Substitutions in a minibinder designed against the endoribonuclease YbeY

The target is YbeY from a Chloroflexaceae bacterium, possibly a single domain of the protein: MVGVHVAPSVDSAVDLPLIQRTVALVLKYECVGEPIEVGVFVADDTALQQYNRLYRGIDAPTDVLSFVNDTDETPFQSLSRYRYLGDLALSYERVQAQATQYGHAVERELAYLVTHGMLHLLGYDHERDEAEANLMRSHEEAIMHLLGLSRLASDSDSFALSP

The starting design is a minibinder of 68 residues: GKRKLTPEEEFLRFLAFRQPELFRIPELSEEENERLIRELREASDEEFPRILKKYLPDIYEWVRRRAR

The site on the target includes strand residues such as His5, Gly39, Phe41, Phe67 and Asp87, helical residues such as Tyr51, Leu54, Tyr55 and Arg56, and loop residues such as Glu37, Asp70 and Tyr84. All structures and binding outcomes here come from computational prediction, and none has been measured. Each variant is made from, and compared with, the current lead. At first that is the starting design, which cannot be placed on the target with confidence.

What happens with E8L, which replaces an acidic residue in the binder's first helix with a hydrophobic one?

Result: The variant is predicted to bind more weakly. Neither it nor the starting design has a reliable placement, so no particular contact can account for the decline.

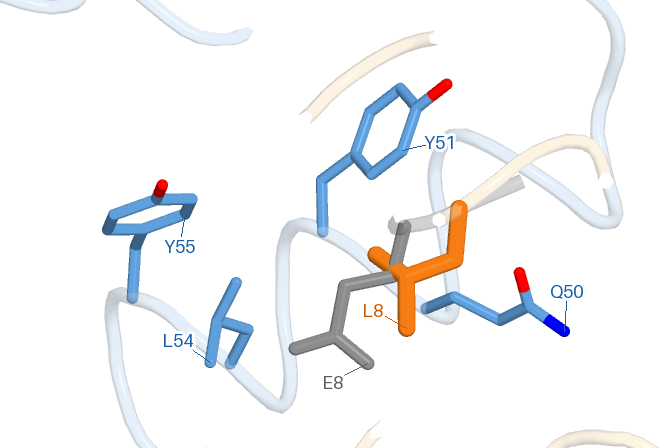
E8L is shown near the target's Gln50, Tyr51, Leu54 and Tyr55, with the old side chain gray, the new one orange and target residues blue. Each close-up shows one of several predicted models, with close polar atoms joined by dashes; the description keeps to bonds found in a majority of the models.

How does E21S fare, putting a small, uncharged serine into a binder loop?

Result: Predicted binding is essentially unchanged. The placement stays uncertain, and the charge at this position seems to matter little. The starting design remains the current lead.

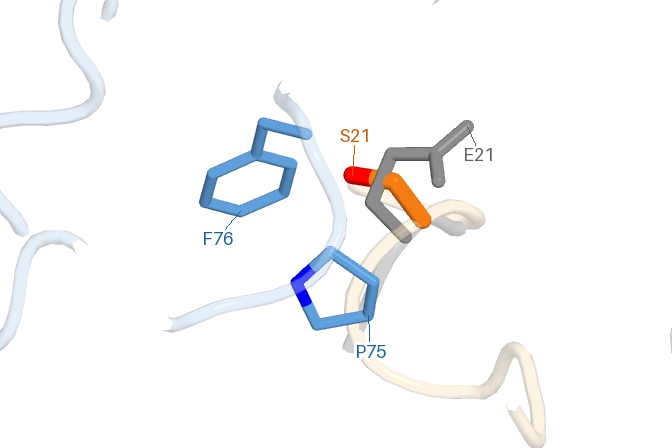
E21S is shown with the target's Pro75 and Phe76, the old binder superposed on the new pose.

What does L15R do by bringing a positive charge into the first helix?

Result: The substitution is predicted to be neutral and is not kept. Leucine and arginine differ sharply, but without a dependable pose for either, this says little about what a docked binder needs here.

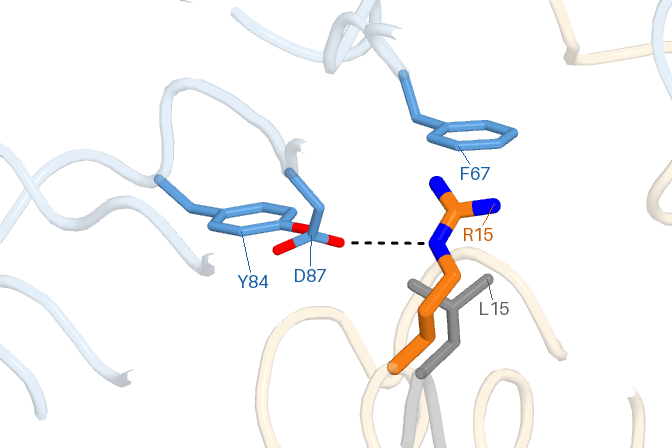
L15R appears beside the target's Phe67, Tyr84 and Asp87.

What is the effect of R68S, at the binder's C-terminus?

Result: Predicted binding is reduced. Serine gives up both the reach and the charge of arginine, but the binding mode is too uncertain to show which matters.

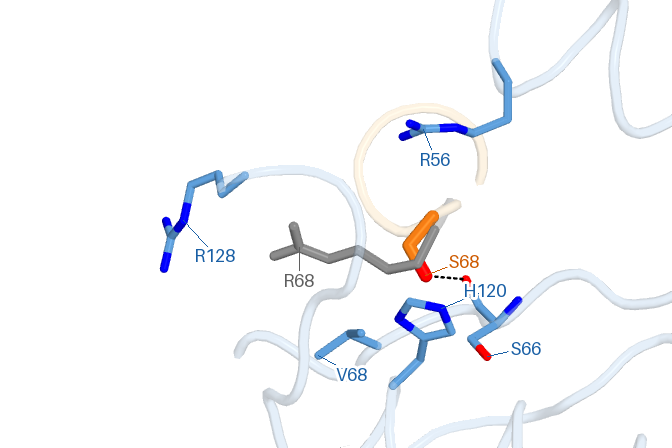
R68S is drawn with the target's Arg56, Ser66, Val68, His120 and Arg128.

How does the design respond to R64I, a branched hydrophobic residue in its third helix?

Result: This variant is predicted to bind more weakly. It still has no settled position on the target, so contacts offer no explanation.

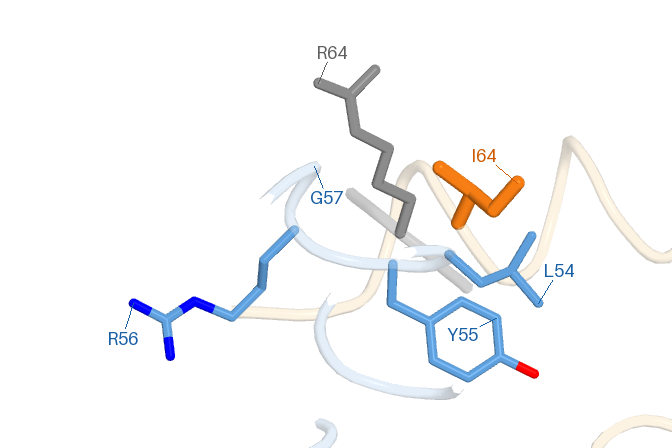
R64I is shown alongside the target's Leu54, Tyr55, Arg56 and Gly57.

And R64M, which puts a flexible, unbranched side chain at that position?

Result: The substitution is predicted to be deleterious, again without a trustworthy pose. Since isoleucine and methionine both fall short, branching alone is an unlikely cause. The charge or polarity of the binder's Arg64 may be what counts.

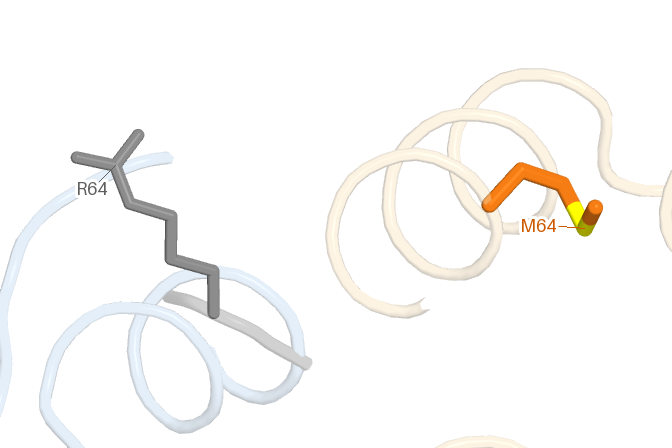
R64M is shown with the old binder superposed on the new pose and no target residue near enough to draw.

What follows from E8A, which trims the first-helix glutamate to a methyl group?

Result: Predicted binding is reduced, and the placement remains unresolved. A small and a large nonpolar residue have now both done worse than glutamate, which tentatively suggests that binder position 8 prefers a polar group.

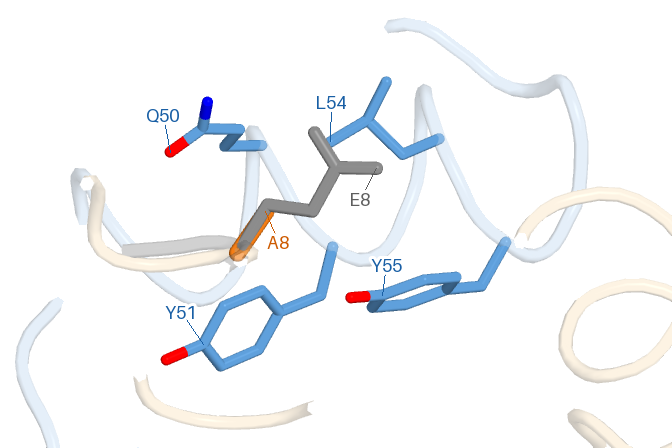
E8A is drawn near the target's Gln50, Tyr51, Leu54 and Tyr55.

How does F11M compare, exchanging an aromatic ring in the first helix for a flexible hydrophobic chain?

Result: The variant is predicted to bind more weakly. There is no reliable interface to inspect, but hydrophobicity alone does not appear to replace phenylalanine.

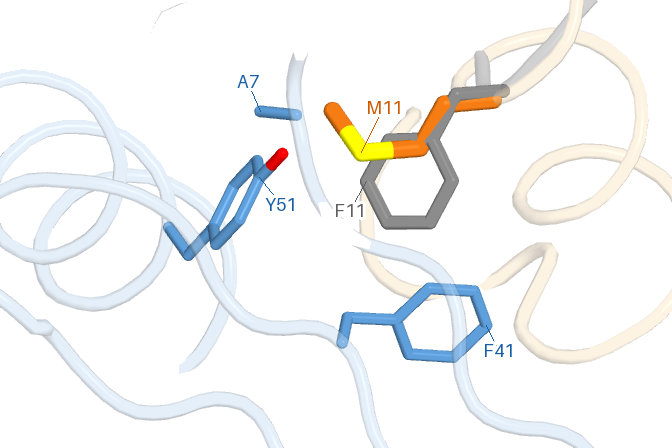
F11M is shown with the target's Ala7, Phe41 and Tyr51, the old binder overlaid on the new pose.

What about F11H, which offers a smaller, more polar ring?

Result: Predicted binding is reduced here too, with the pose still in doubt. Taken with methionine, this suggests that binder position 11 needs a side chain that is both large and flat as well as nonpolar.

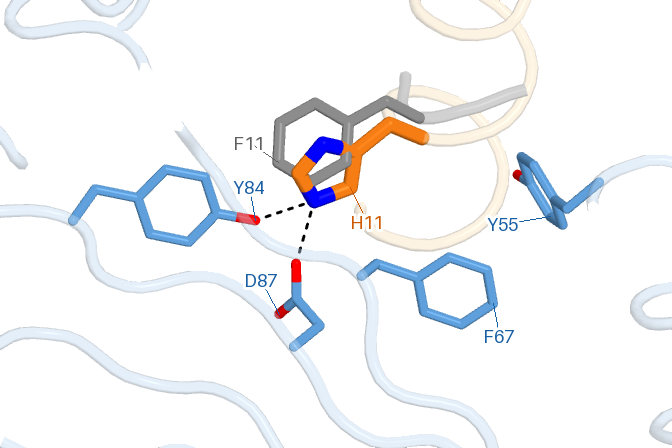
F11H is shown with the target's Tyr55, Phe67, Tyr84 and Asp87, the old binder overlaid on the new pose.

What happens with Y60T, which swaps a bulky aromatic residue in the third helix for a small polar one?

Result: The variant is predicted to bind far more tightly and becomes the current lead. The binder now takes up a confident position, with its Thr60 resting against the target's Tyr55. Perhaps the tyrosine was too large to let the third helix settle there, although the earlier design offers no dependable structure to check this against.

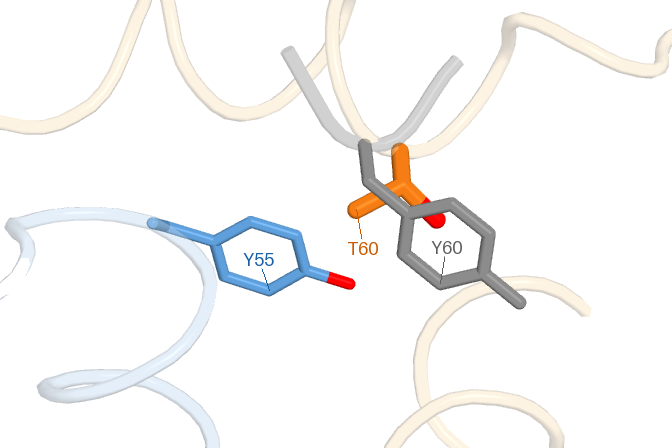
Y60T is shown next to the target's Tyr55.

With Thr60 in place, how does F11V fare, putting a short, branched side chain in the first helix?

Result: Predicted binding is greatly reduced, and the defined pose is lost. In the current lead, the binder's Phe11 nestles among the target's Phe41, Tyr51, Tyr55 and Phe67. Valine is probably too short to fill this aromatic pocket. The same setting could explain the earlier results, since methionine lacks the ring and histidine is smaller and more polar.

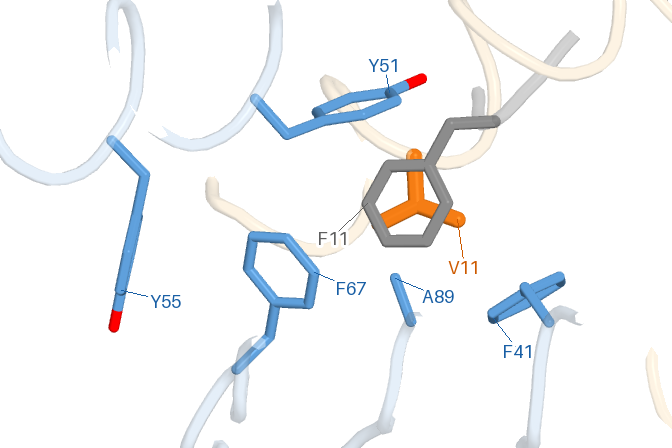
F11V is drawn with the target's Phe41, Tyr51, Tyr55, Phe67 and Ala89.

What does A67D do by adding a negative charge just beyond the third helix?

Result: It is predicted to be strongly deleterious. The binder's Ala67 fits against the target's Tyr55, Arg56 and Phe67, whereas the aspartate variant cannot be placed reliably. A nearby arginine might seem to invite an acid, but a larger, charged group probably pays too much in crowding and lost hydration beside the aromatic rings.

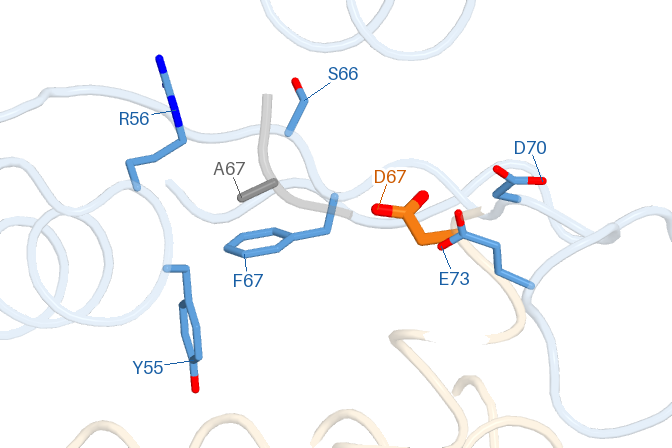
A67D is shown with the target's Tyr55, Arg56, Ser66, Phe67, Asp70 and Glu73, the variant superposed on the earlier design's pose.

What is the effect of F14M, another exchange of phenylalanine for methionine in the first helix?

Result: The variant is predicted to bind much more weakly. The binder's Phe14 lies across the target's strands, touching His5, Gly39, Val40, Phe41 and Asp87, and with methionine the binder no longer docks convincingly. Glycine has no side chain, so Gly39 likely leaves a flat patch that a rigid ring covers better than a flexible chain.

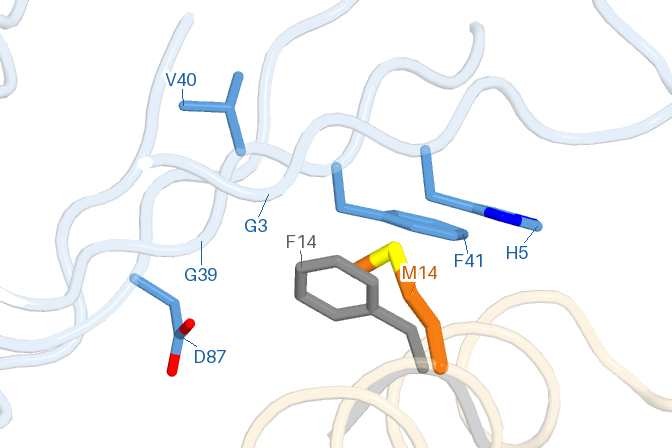
F14M is shown with the target's Gly3, His5, Gly39, Val40, Phe41 and Asp87, the variant superposed on the earlier design's pose.

How does W62Q compare, replacing a large ring system in the third helix with a polar amide?

Result: Predicted binding is improved, and this variant becomes the current lead. The binder's Trp62 only grazes the target's Glu73, and Gln62 makes no lasting contact with the target. Elsewhere, the binder's Arg18 trades the target's Gly3 for Glu37, its Glu8 stops leaning on the target's Tyr55, and its Leu22 leaves the target's Tyr84. These changes do not clearly explain the gain, which may come indirectly from a small adjustment in how the binder sits.

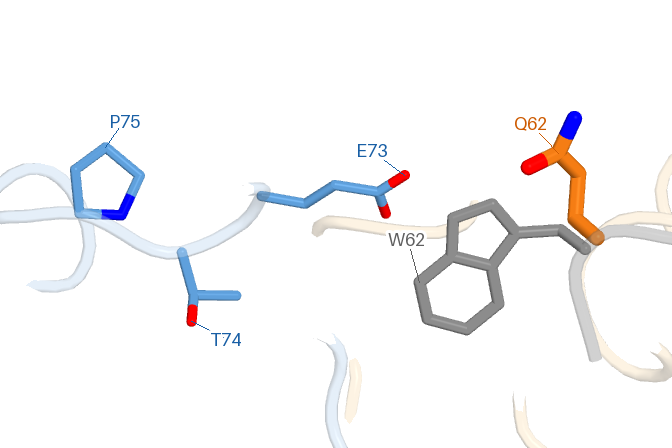
W62Q appears near the target's Glu73, Thr74 and Pro75.

What follows from E10F, which turns a first-helix glutamate into an aromatic residue?

Result: Predicted binding is sharply reduced. The binder's Glu10 touches the target's Pro8, and Phe10 keeps that contact while reaching Ala7 and Phe41. The binder's Phe11 also gains the target's Ala89, and its Arg18 gains Tyr84 and Asp87, while its Pro7 loses the target's Gln50. The contacts do not explain so large a decline, and they show that touching more of the target need not make a better design.

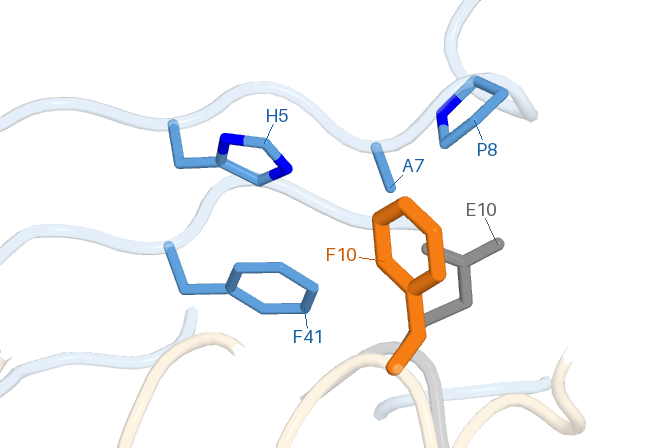
E10F is drawn with the target's His5, Ala7, Pro8 and Phe41.

What happens with E21D, which shortens the loop residue but keeps its charge?

Result: The substitution is predicted to be neutral, and the current lead stands. The binder's Glu21 touches the target's Thr74, while Asp21 has no persistent partner. That contact seems dispensable, in keeping with the earlier indifference to serine.

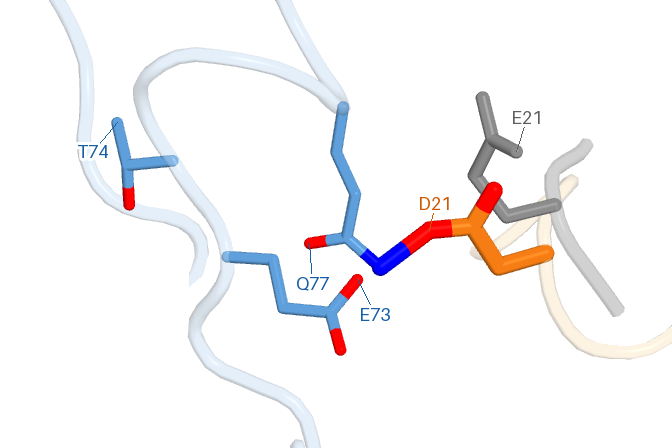
E21D is shown beside the target's Glu73, Thr74 and Gln77.

How does E8N fare, placing a shorter, uncharged amide in the first helix?

Result: The variant is predicted to bind more tightly and takes over as the current lead. Like glutamate, the binder's Asn8 lies against the target's Leu54 and hydrogen bonds to Tyr55. Elsewhere, the binder's Arg18 gains contact with the target's Tyr84 and Asp87, and its Arg66 forms a salt bridge to the target's Asp70, while its Pro7 loses close contact with the target's Gln50 and Tyr51. Asparagine may help by keeping the hydrogen bond without holding a charge beside a leucine. Leucine and alanine side chains cannot make that bond, which fits their poorer showing in the starting design.

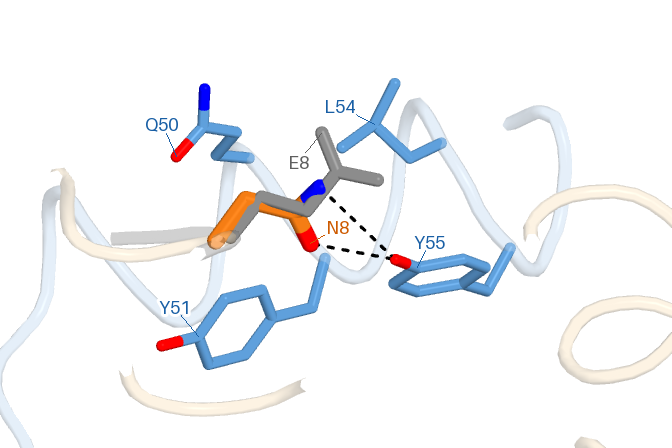
E8N is shown with the target's Gln50, Tyr51, Leu54 and Tyr55.

What does V63P do by introducing proline into the third helix?

Result: Predicted binding is greatly reduced. The binder's Val63 sits against the target's Tyr55 and Phe67, but Pro63 holds no consistent contact and the whole binder shifts. Its Thr60 and Arg64 both leave the target's Tyr55, and its Arg18 loses the target's Asp87. Proline cannot donate a backbone hydrogen bond, so it probably distorts the helix and displaces its neighbours.

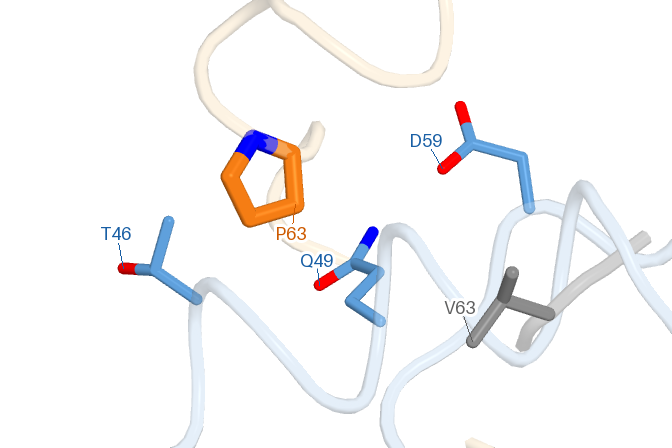
V63P is shown with the target's Thr46, Gln49 and Asp59, the old binder superposed on the new pose.

The best design overall carries Y60T, W62Q and E8N. It has a confidently modelled interface and is predicted to bind far more tightly than the starting design.

Its sequence is: GKRKLTPNEEFLRFLAFRQPELFRIPELSEEENERLIRELREASDEEFPRILKKYLPDITEQVRRRAR

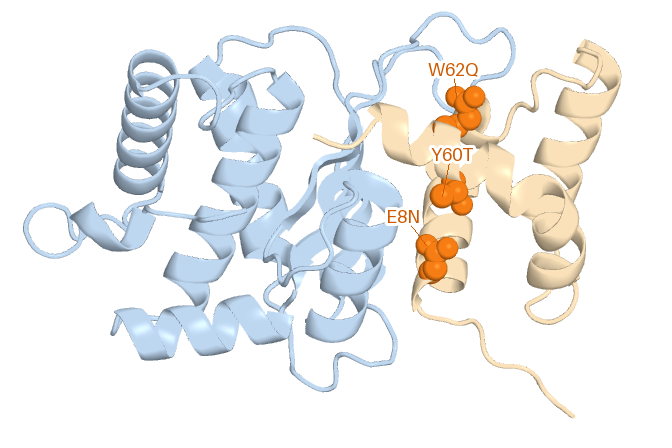
The final complex is shown with the target pale blue, the binder pale orange and the side chains that differ from the start as orange spheres.

What, then, does this target want? The predictions favor a binder that covers its aromatic patch from two helices. In the first helix, phenylalanine at position 11 fills the pocket formed by the target's Phe41, Tyr51, Tyr55, Phe67 and Ala89, and phenylalanine at position 14 covers the strand surface at the target's Gly39. Position 8 does best with a neutral polar side chain that can hydrogen bond to the target's Tyr55. From the third helix and its tail, compact residues are favored: the binder's Thr60, Val63 and Ala67 gather around that same tyrosine, along with its Arg64. Glutamine is preferred to tryptophan at binder position 62, despite making no steady contact.

Polar contacts complete the modelled interface. The binder's Arg18 forms salt bridges with the target's Glu37 and Asp87, its Gln19 hydrogen bonds to the target's Asp87 and the backbone of Phe67, and its Arg66 pairs with the target's Asp70, though none of these is tested by substitution. The binder's Arg68 makes backbone hydrogen bonds with the target's Arg56 and Ser66. Binder position 21 tolerates both serine and aspartate.

The predictions argue against giving up either phenylalanine, and against tyrosine at binder position 60, proline at 63, aspartate at 67 and phenylalanine at 10. With less certainty, because the evidence comes from designs without a reliable pose, they also disfavor nonpolar residues at 8 and 64 and serine at 68.